Q: A phenylalanine on a helix of the target, the growth inhibitor PemK from Ralstonia, sits among nonpolar side chains flanked by arginines. How do mutations in an 84-residue minibinder fare against this site?
Target: MKKQGKSVVIQAISSVAQSPAEGEIWWISLDPTKGHEQNGWRPIVVVSPGNFNDAAGRLIAVPCTTKAAPPGTHRAQLQVQLAETPEPTYAMPDQVRVLDWKEHKAQFRGQRATSAELDAIRERLKVLQGIQ
Starting binder: MSIEEALDRLVLIAALVYNPEFSNRFGKAFKRFEEAIENGEDLEEILAELEDILDNFKEDVPEETLKELEELVKKAIERARERQ

Computed backbone of the complex, before any changes:
């Protein structure tokens, strides 16, 4: 809530009451630094189970980018392209983060990774994080 | 390793186990663990609970993953006791 003082009416931002669930694509602010059209808002893929997210108050987020890595690079091999986004979008498992999702302003816009996309992200995470 | 780093790593590993019962039980215990740390409470009961959960899932979760989780729990408690 910004301001009562300049005749600015701050409408409550619509928020999703449900806990984020695995496979969902949520939009959150990961970096307030400008330089992206969305003012630092970025889609993330939720890769942790919904019941864990609800119980722990934490989730595992894989950030996404619209910039494909150059073909043949290690980064390109790690990226997973998502189908249900309005623009070409690539999940970056090497940038995985643990988030307190209750403290972030997050929006669910109805988009989801497919089962195949989620599986691909999970396999990369297992390798990157040394999980069997 | 700081307590924050240990807790973040613990969550990352536990959430990626992908076992619904484990996720529910460990997630709830983790939440209580964080609360106990934040409130400066005694950690013996929650340590025992966390270790019991890990033992109960030893046939469902890879051994190396359980060993890492156990080490992280112990590290986080060590760091938390240094703060208390």

A: Structures and binding effects here are computational predictions, with no experimental measurements behind them. Each candidate mutates the template, the best binder so far, and is compared with it.

Q: In the binder's first helix, Arg9 hydrogen-bonds to target Gln129, including its backbone. What does R9K do?

A: It is predicted to impair binding. Lysine makes no lasting contact, probably because it lacks arginine's reach and multiple hydrogen-bond donors.

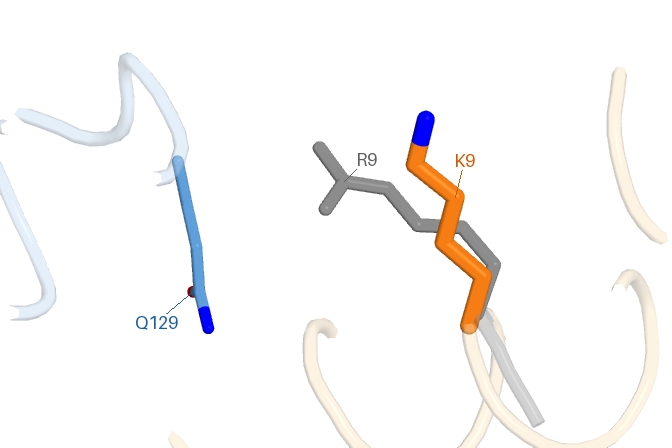
R9K near target Gln129, with the old side chain gray, the new one orange and the target blue. Here and below, any dashes link polar atoms that lie close in one sampled model; a bond that most other predictions lack is treated as absent in the text.

Q: What about R9L, L16N and F30Y? Besides Arg9's bonds, Leu16 rests against target Leu125 and Ile131, while second-helix Phe30 grazes target Ala56 and Arg58.

A: Predicted binding is much weaker, with no reliable placement of the binder. Lost hydrogen bonds and a polar group in a greasy patch could both contribute.

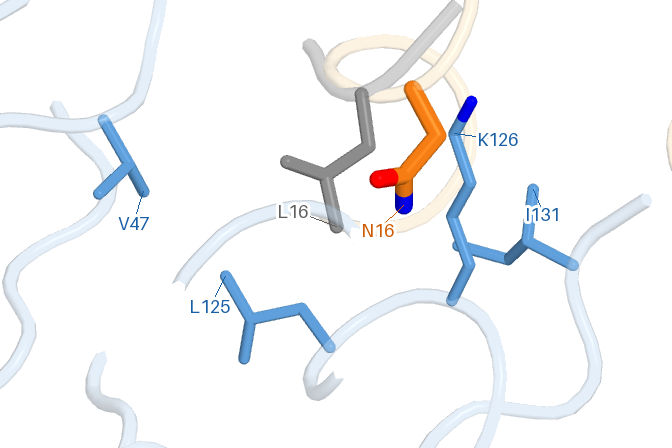
L16N, overlaid on the template's pose, near target Leu125 and Ile131.

Q: And R9Y with A15L? Arg9 holds target Gln129, and first-helix Ala15 nestles against target Phe52 and Ile60.

A: The pair is predicted to be very damaging, and the docking becomes uncertain. Leucine may overfill alanine's space, though losing Arg9 could also matter.

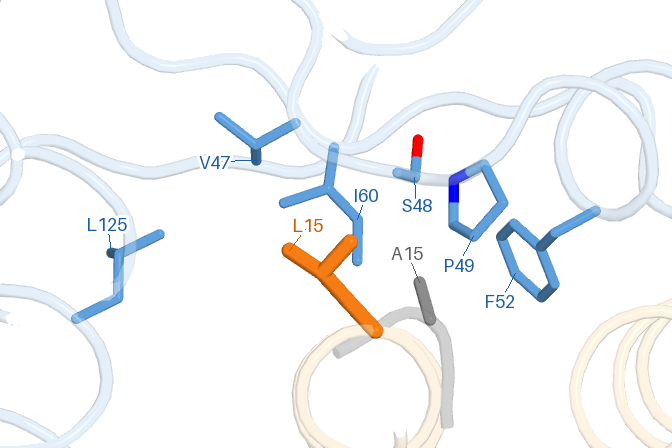
A15L among target Pro49, Phe52 and Ile60.

Q: Suppose A15I, F30A and P62H come together. Ala15 and Phe30 sit as before, and loop residue Pro62 leans on target Gln132.

A: The modelled interaction gets far weaker, without a dependable arrangement. Crowding at position 15 is again plausible, but no mutation is isolated.

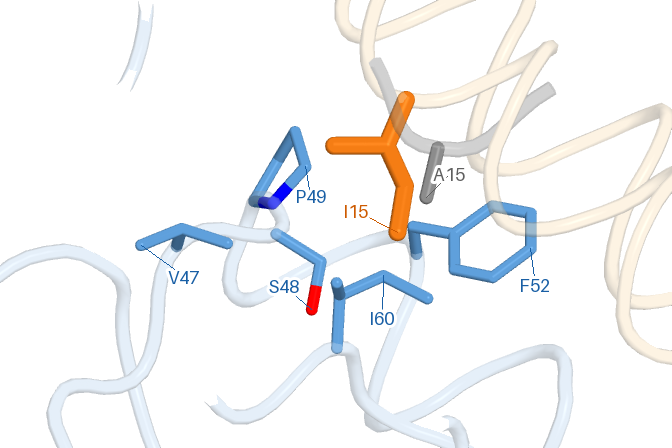
A15I, overlaid on the template's pose, near target Phe52 and Ile60.

Q: The binder's loop residue Tyr18 touches target Pro49 and hydrogen-bonds to Arg122 and the Val47 backbone. Its second-helix Glu34 forms a salt bridge with target Arg58. How do Y18F and E34R fare?

A: They are predicted to impair binding severely, leaving the binder's position unresolved. Phenylalanine lacks the bonding hydroxyl, and Arg34 would face a like charge; either may be responsible.

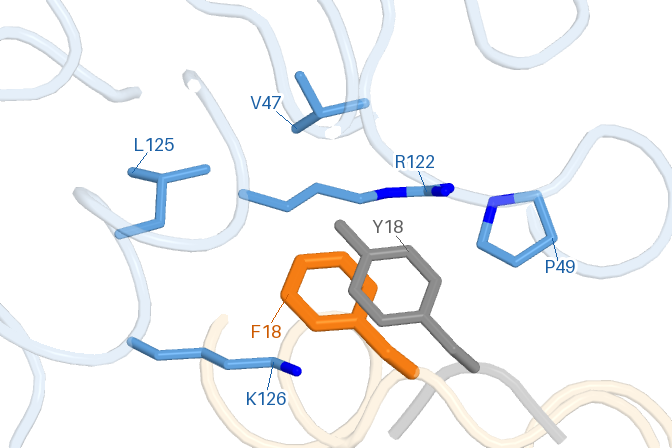
Y18F near target Val47, Pro49 and Arg122.

Q: What of V11F with F30E? First-helix Val11 fits against target Phe52, Arg58 and Val98, while Phe30 only skims the target.

A: Predicted binding is far weaker, and no trustworthy complex emerges. A ring may be too big for valine's niche, or glutamate may unsettle the binder's own packing.

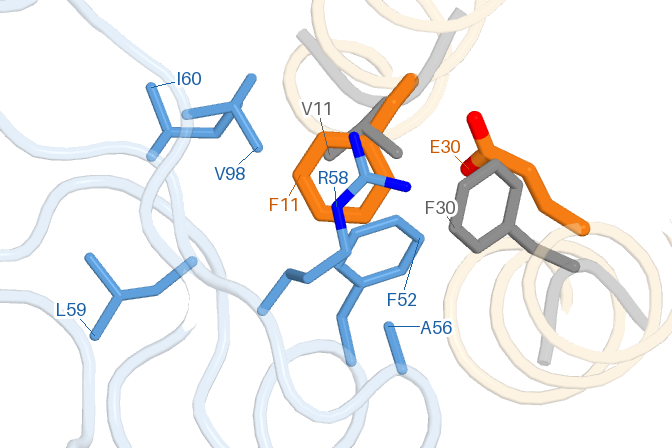
V11F and F30E near target Phe52, Ala56, Arg58 and Val98.

Q: First-helix Leu12 contacts target Ile60 and Gln129. What if L12Q joins A15L and E34R, whose original residues meet target Phe52, Ile60 and Arg58?

A: The combination is predicted to be highly damaging, with the binding mode in doubt. Added polarity, crowding and charge repulsion are all possible causes.

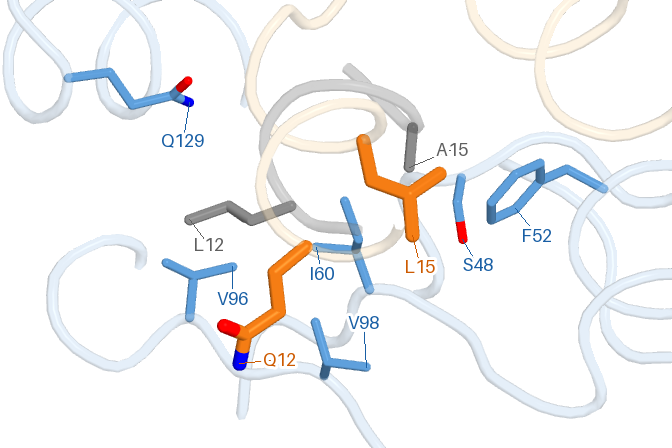
A15L and L12Q near target Phe52, Ile60 and Gln129.

Q: Second-helix Lys31 just brushes target Ala55 and Ala56. How does K31H do?

A: The modelled interaction gets weaker. Histidine brushes the same alanines, and binder Asp8 gains a salt bridge to target Arg58, so the contacts don't explain the loss.

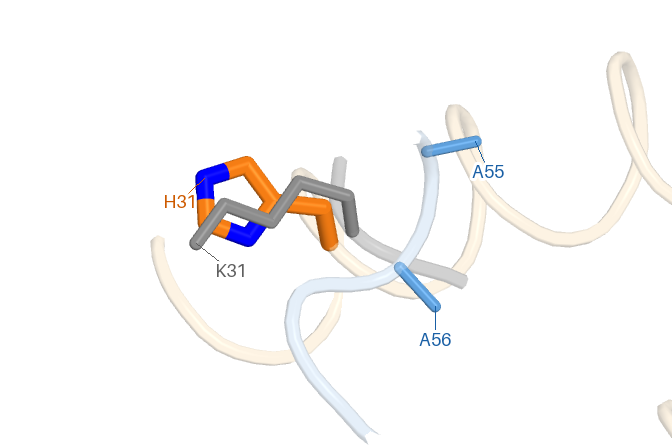
K31H beside target Ala55 and Ala56.

Q: Gly27, on that helix, lightly touches target Phe52, Ala55 and Ala56. What happens with G27V?

A: This single mutation is predicted to impair binding greatly, and the binder finds no clear seat. The helix probably passes too close to the target to fit valine.

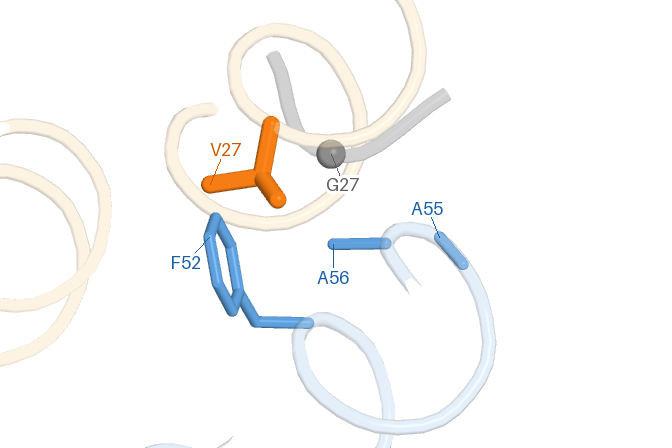
G27V, overlaid on the template's pose, near target Phe52, Ala55 and Ala56.

Q: What about L12I with Y18E? Leu12 meets target Ile60 and Gln129, and Tyr18 bonds to target Val47 and Arg122.

A: Predicted binding is much weaker, with no convincing placement. Tyrosine's lost contacts may matter, but the mutations' effects can't be separated.

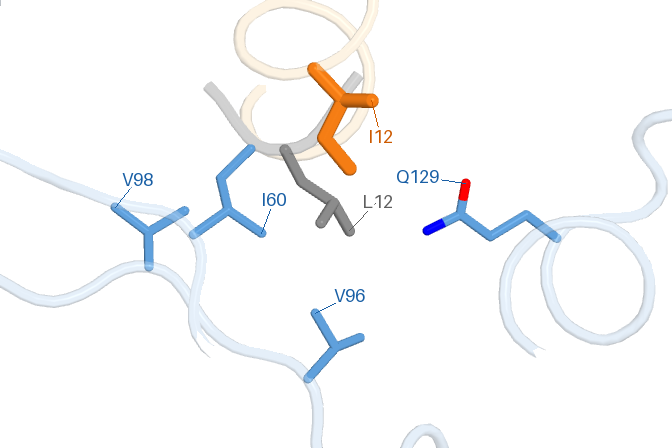
L12I near target Ile60, Val96, Val98 and Gln129.

Q: And Y18E, replacing that tyrosine, with I13V and K28Y? First-helix Ile13 lies against target Ile131, and second-helix Lys28 grazes target Ala55.

A: The modelled interaction gets weaker. Glu18 forms a salt bridge with target Lys126 and Tyr28 settles on Ala55, but the shorter Val13 loses its contact. The gains apparently don't offset what Ile13 and Tyr18 provide.

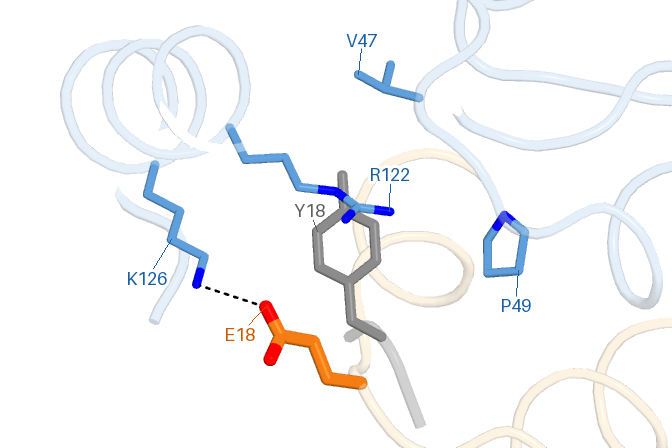
Y18E near target Val47, Pro49, Arg122 and Lys126.

Q: How about Y18R with S23L? Tyr18 sits by target Val47, Pro49 and Arg122, and second-helix Ser23 touches target Phe52.

A: They are predicted to improve binding greatly, and this candidate becomes the template. Arg18 forms a salt bridge with target Glu22, despite the like charge of Arg122 nearby, and Leu23 covers both Pro49 and Phe52. Either the charge pair or the wider nonpolar contact could help.

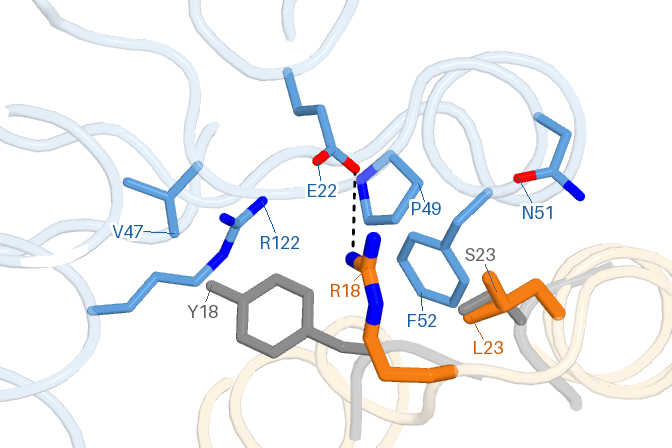
Y18R and S23L near target Glu22, Pro49, Phe52 and Arg122.

Q: What does A15G do, where alanine presses against target Phe52 and Ile60?

A: It is predicted to be advantageous and is carried forward. Glycine only skims the target, while binder Ala14, Leu16 and Phe30 gain contact with target Phe52, Leu125 and Ala56, respectively. Removing the methyl may let the helices settle closer, consistent with the poor showing of candidates with bulkier residues here.

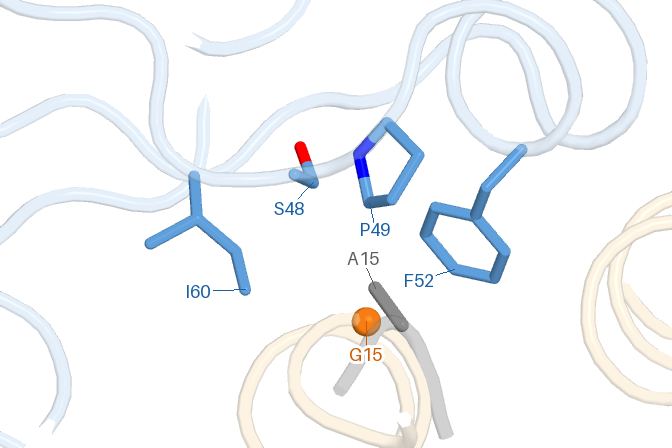
A15G near target Ser48, Pro49, Phe52 and Ile60.

Q: Neighbouring Ala14 rests on target Phe52. What about A14L?

A: Predicted binding is far weaker, and the binder's placement turns unreliable. There is probably no room for leucine against the ring.

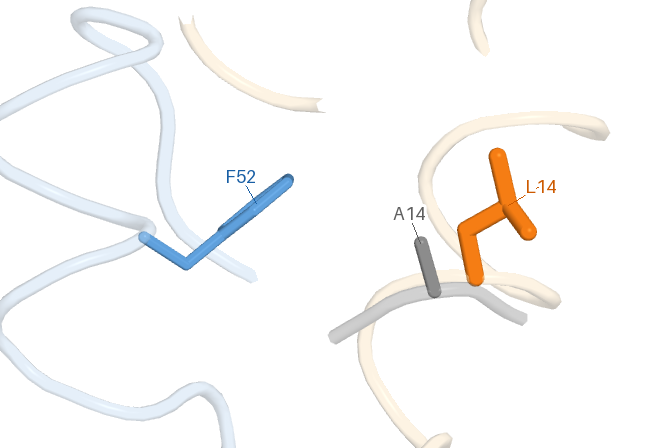
A14L beside target Phe52.

Q: And N24S with G27Y? Second-helix Asn24 brushes target Asn51 and Ala55, and Gly27 lies by target Phe52, Ala55 and Ala56.

A: The pair is predicted to be very damaging, with no settled complex. Given G27V, crowding by tyrosine is the likelier cause, though N24S isn't tested alone.

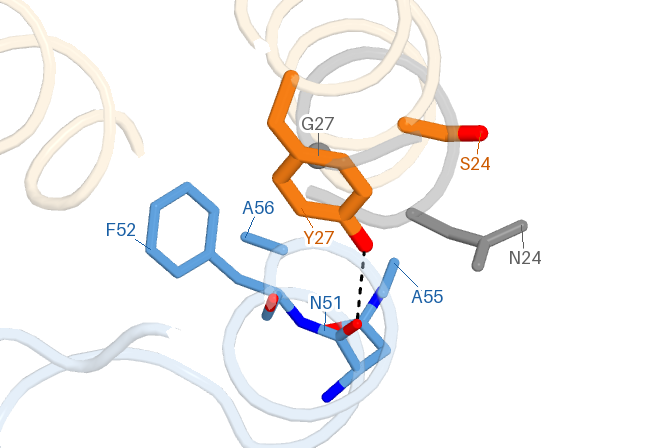
G27Y and N24S near target Asn51, Phe52, Ala55 and Ala56.

Q: What of L12I, E64K and E68R? Leu12 contacts target Ile60 and Gln129. In the binder's fourth helix, Glu64 touches target Gln132 and Glu68 has no lasting partner.

A: The modelled interaction gets stronger, making this the template. Ile12 trades target Ile60 for Val96 and Val98 while keeping Gln129, and Lys64 and Arg68 both lie against Ile131. The added packing may help, though no single mutation can be credited. L12I's earlier showing evidently depends on its partner mutation or template.

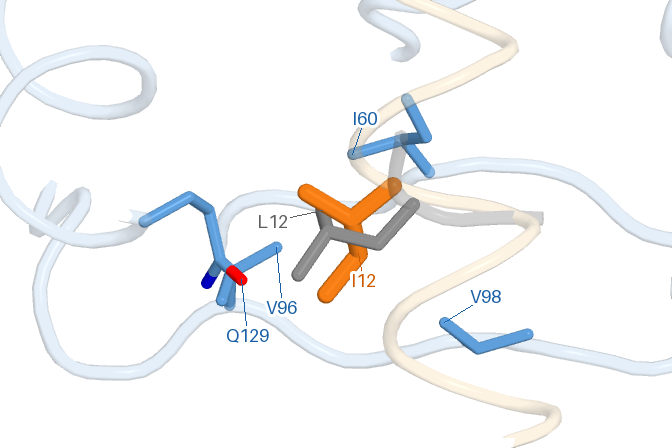
L12I among target Ile60, Val96, Val98 and Gln129.

Q: How do R18Q and L23N fare? Arg18 pairs with target Glu22 and touches Arg122, while Leu23 covers target Pro49 and Phe52.

A: They are predicted to be tolerated, with essentially no change, so the template stays. Gln18 loses the salt bridge but still touches Arg122, and Asn23 keeps leucine's contacts. Relief from repulsion may offset the lost bridge, and size may matter more than greasiness at position 23.

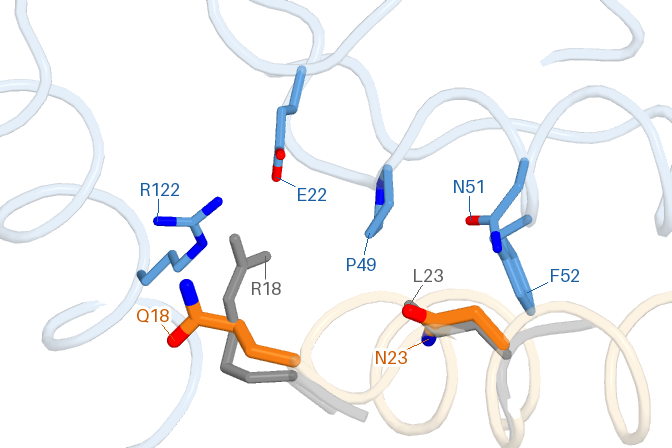
L23N and R18Q near target Glu22, Pro49, Phe52 and Arg122.

Q: Which design is best overall?

A: The one carrying L12I, A15G, Y18R, S23L, E64K and E68R. Its predicted binding is much stronger than the starting binder's, and its interface is modelled with confidence.
Final binder: MSIEEALDRLVIIAGLVRNPEFLNRFGKAFKRFEEAIENGEDLEEILAELEDILDNFKEDVPEKTLKRLEELVKKAIERARERQ

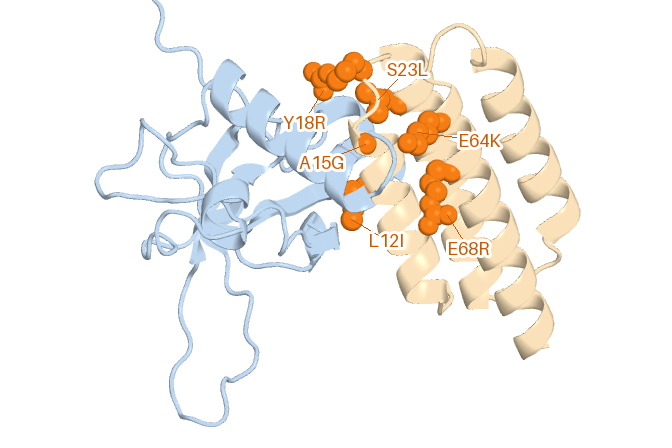
The whole final complex, with the target pale blue, the binder pale orange and the mutated side chains as orange spheres.

Q: What does this target want from a binder?

A: The predictions favor a close fit around target Phe52, with glycine at binder positions 15 and 27, alanine at 14 and a medium-sized residue at 23. Aliphatic side chains at binder positions 11, 12, 13 and 16 cover target Val96, Val98, Leu125 and Ile131, with Lys64 and Arg68 also reaching Ile131.

They also favor binder Arg9 for hydrogen bonds to target Gln129, lysine over histidine at 31, and arginine or glutamine at 18. Binder Glu34 opposite target Arg58 looks worth keeping, although it is never mutated alone. The clearest thing to avoid is bulk at binder positions 14 and 27, and probably at 11 and 15; on weaker evidence, so are polar residues at 12 and 16.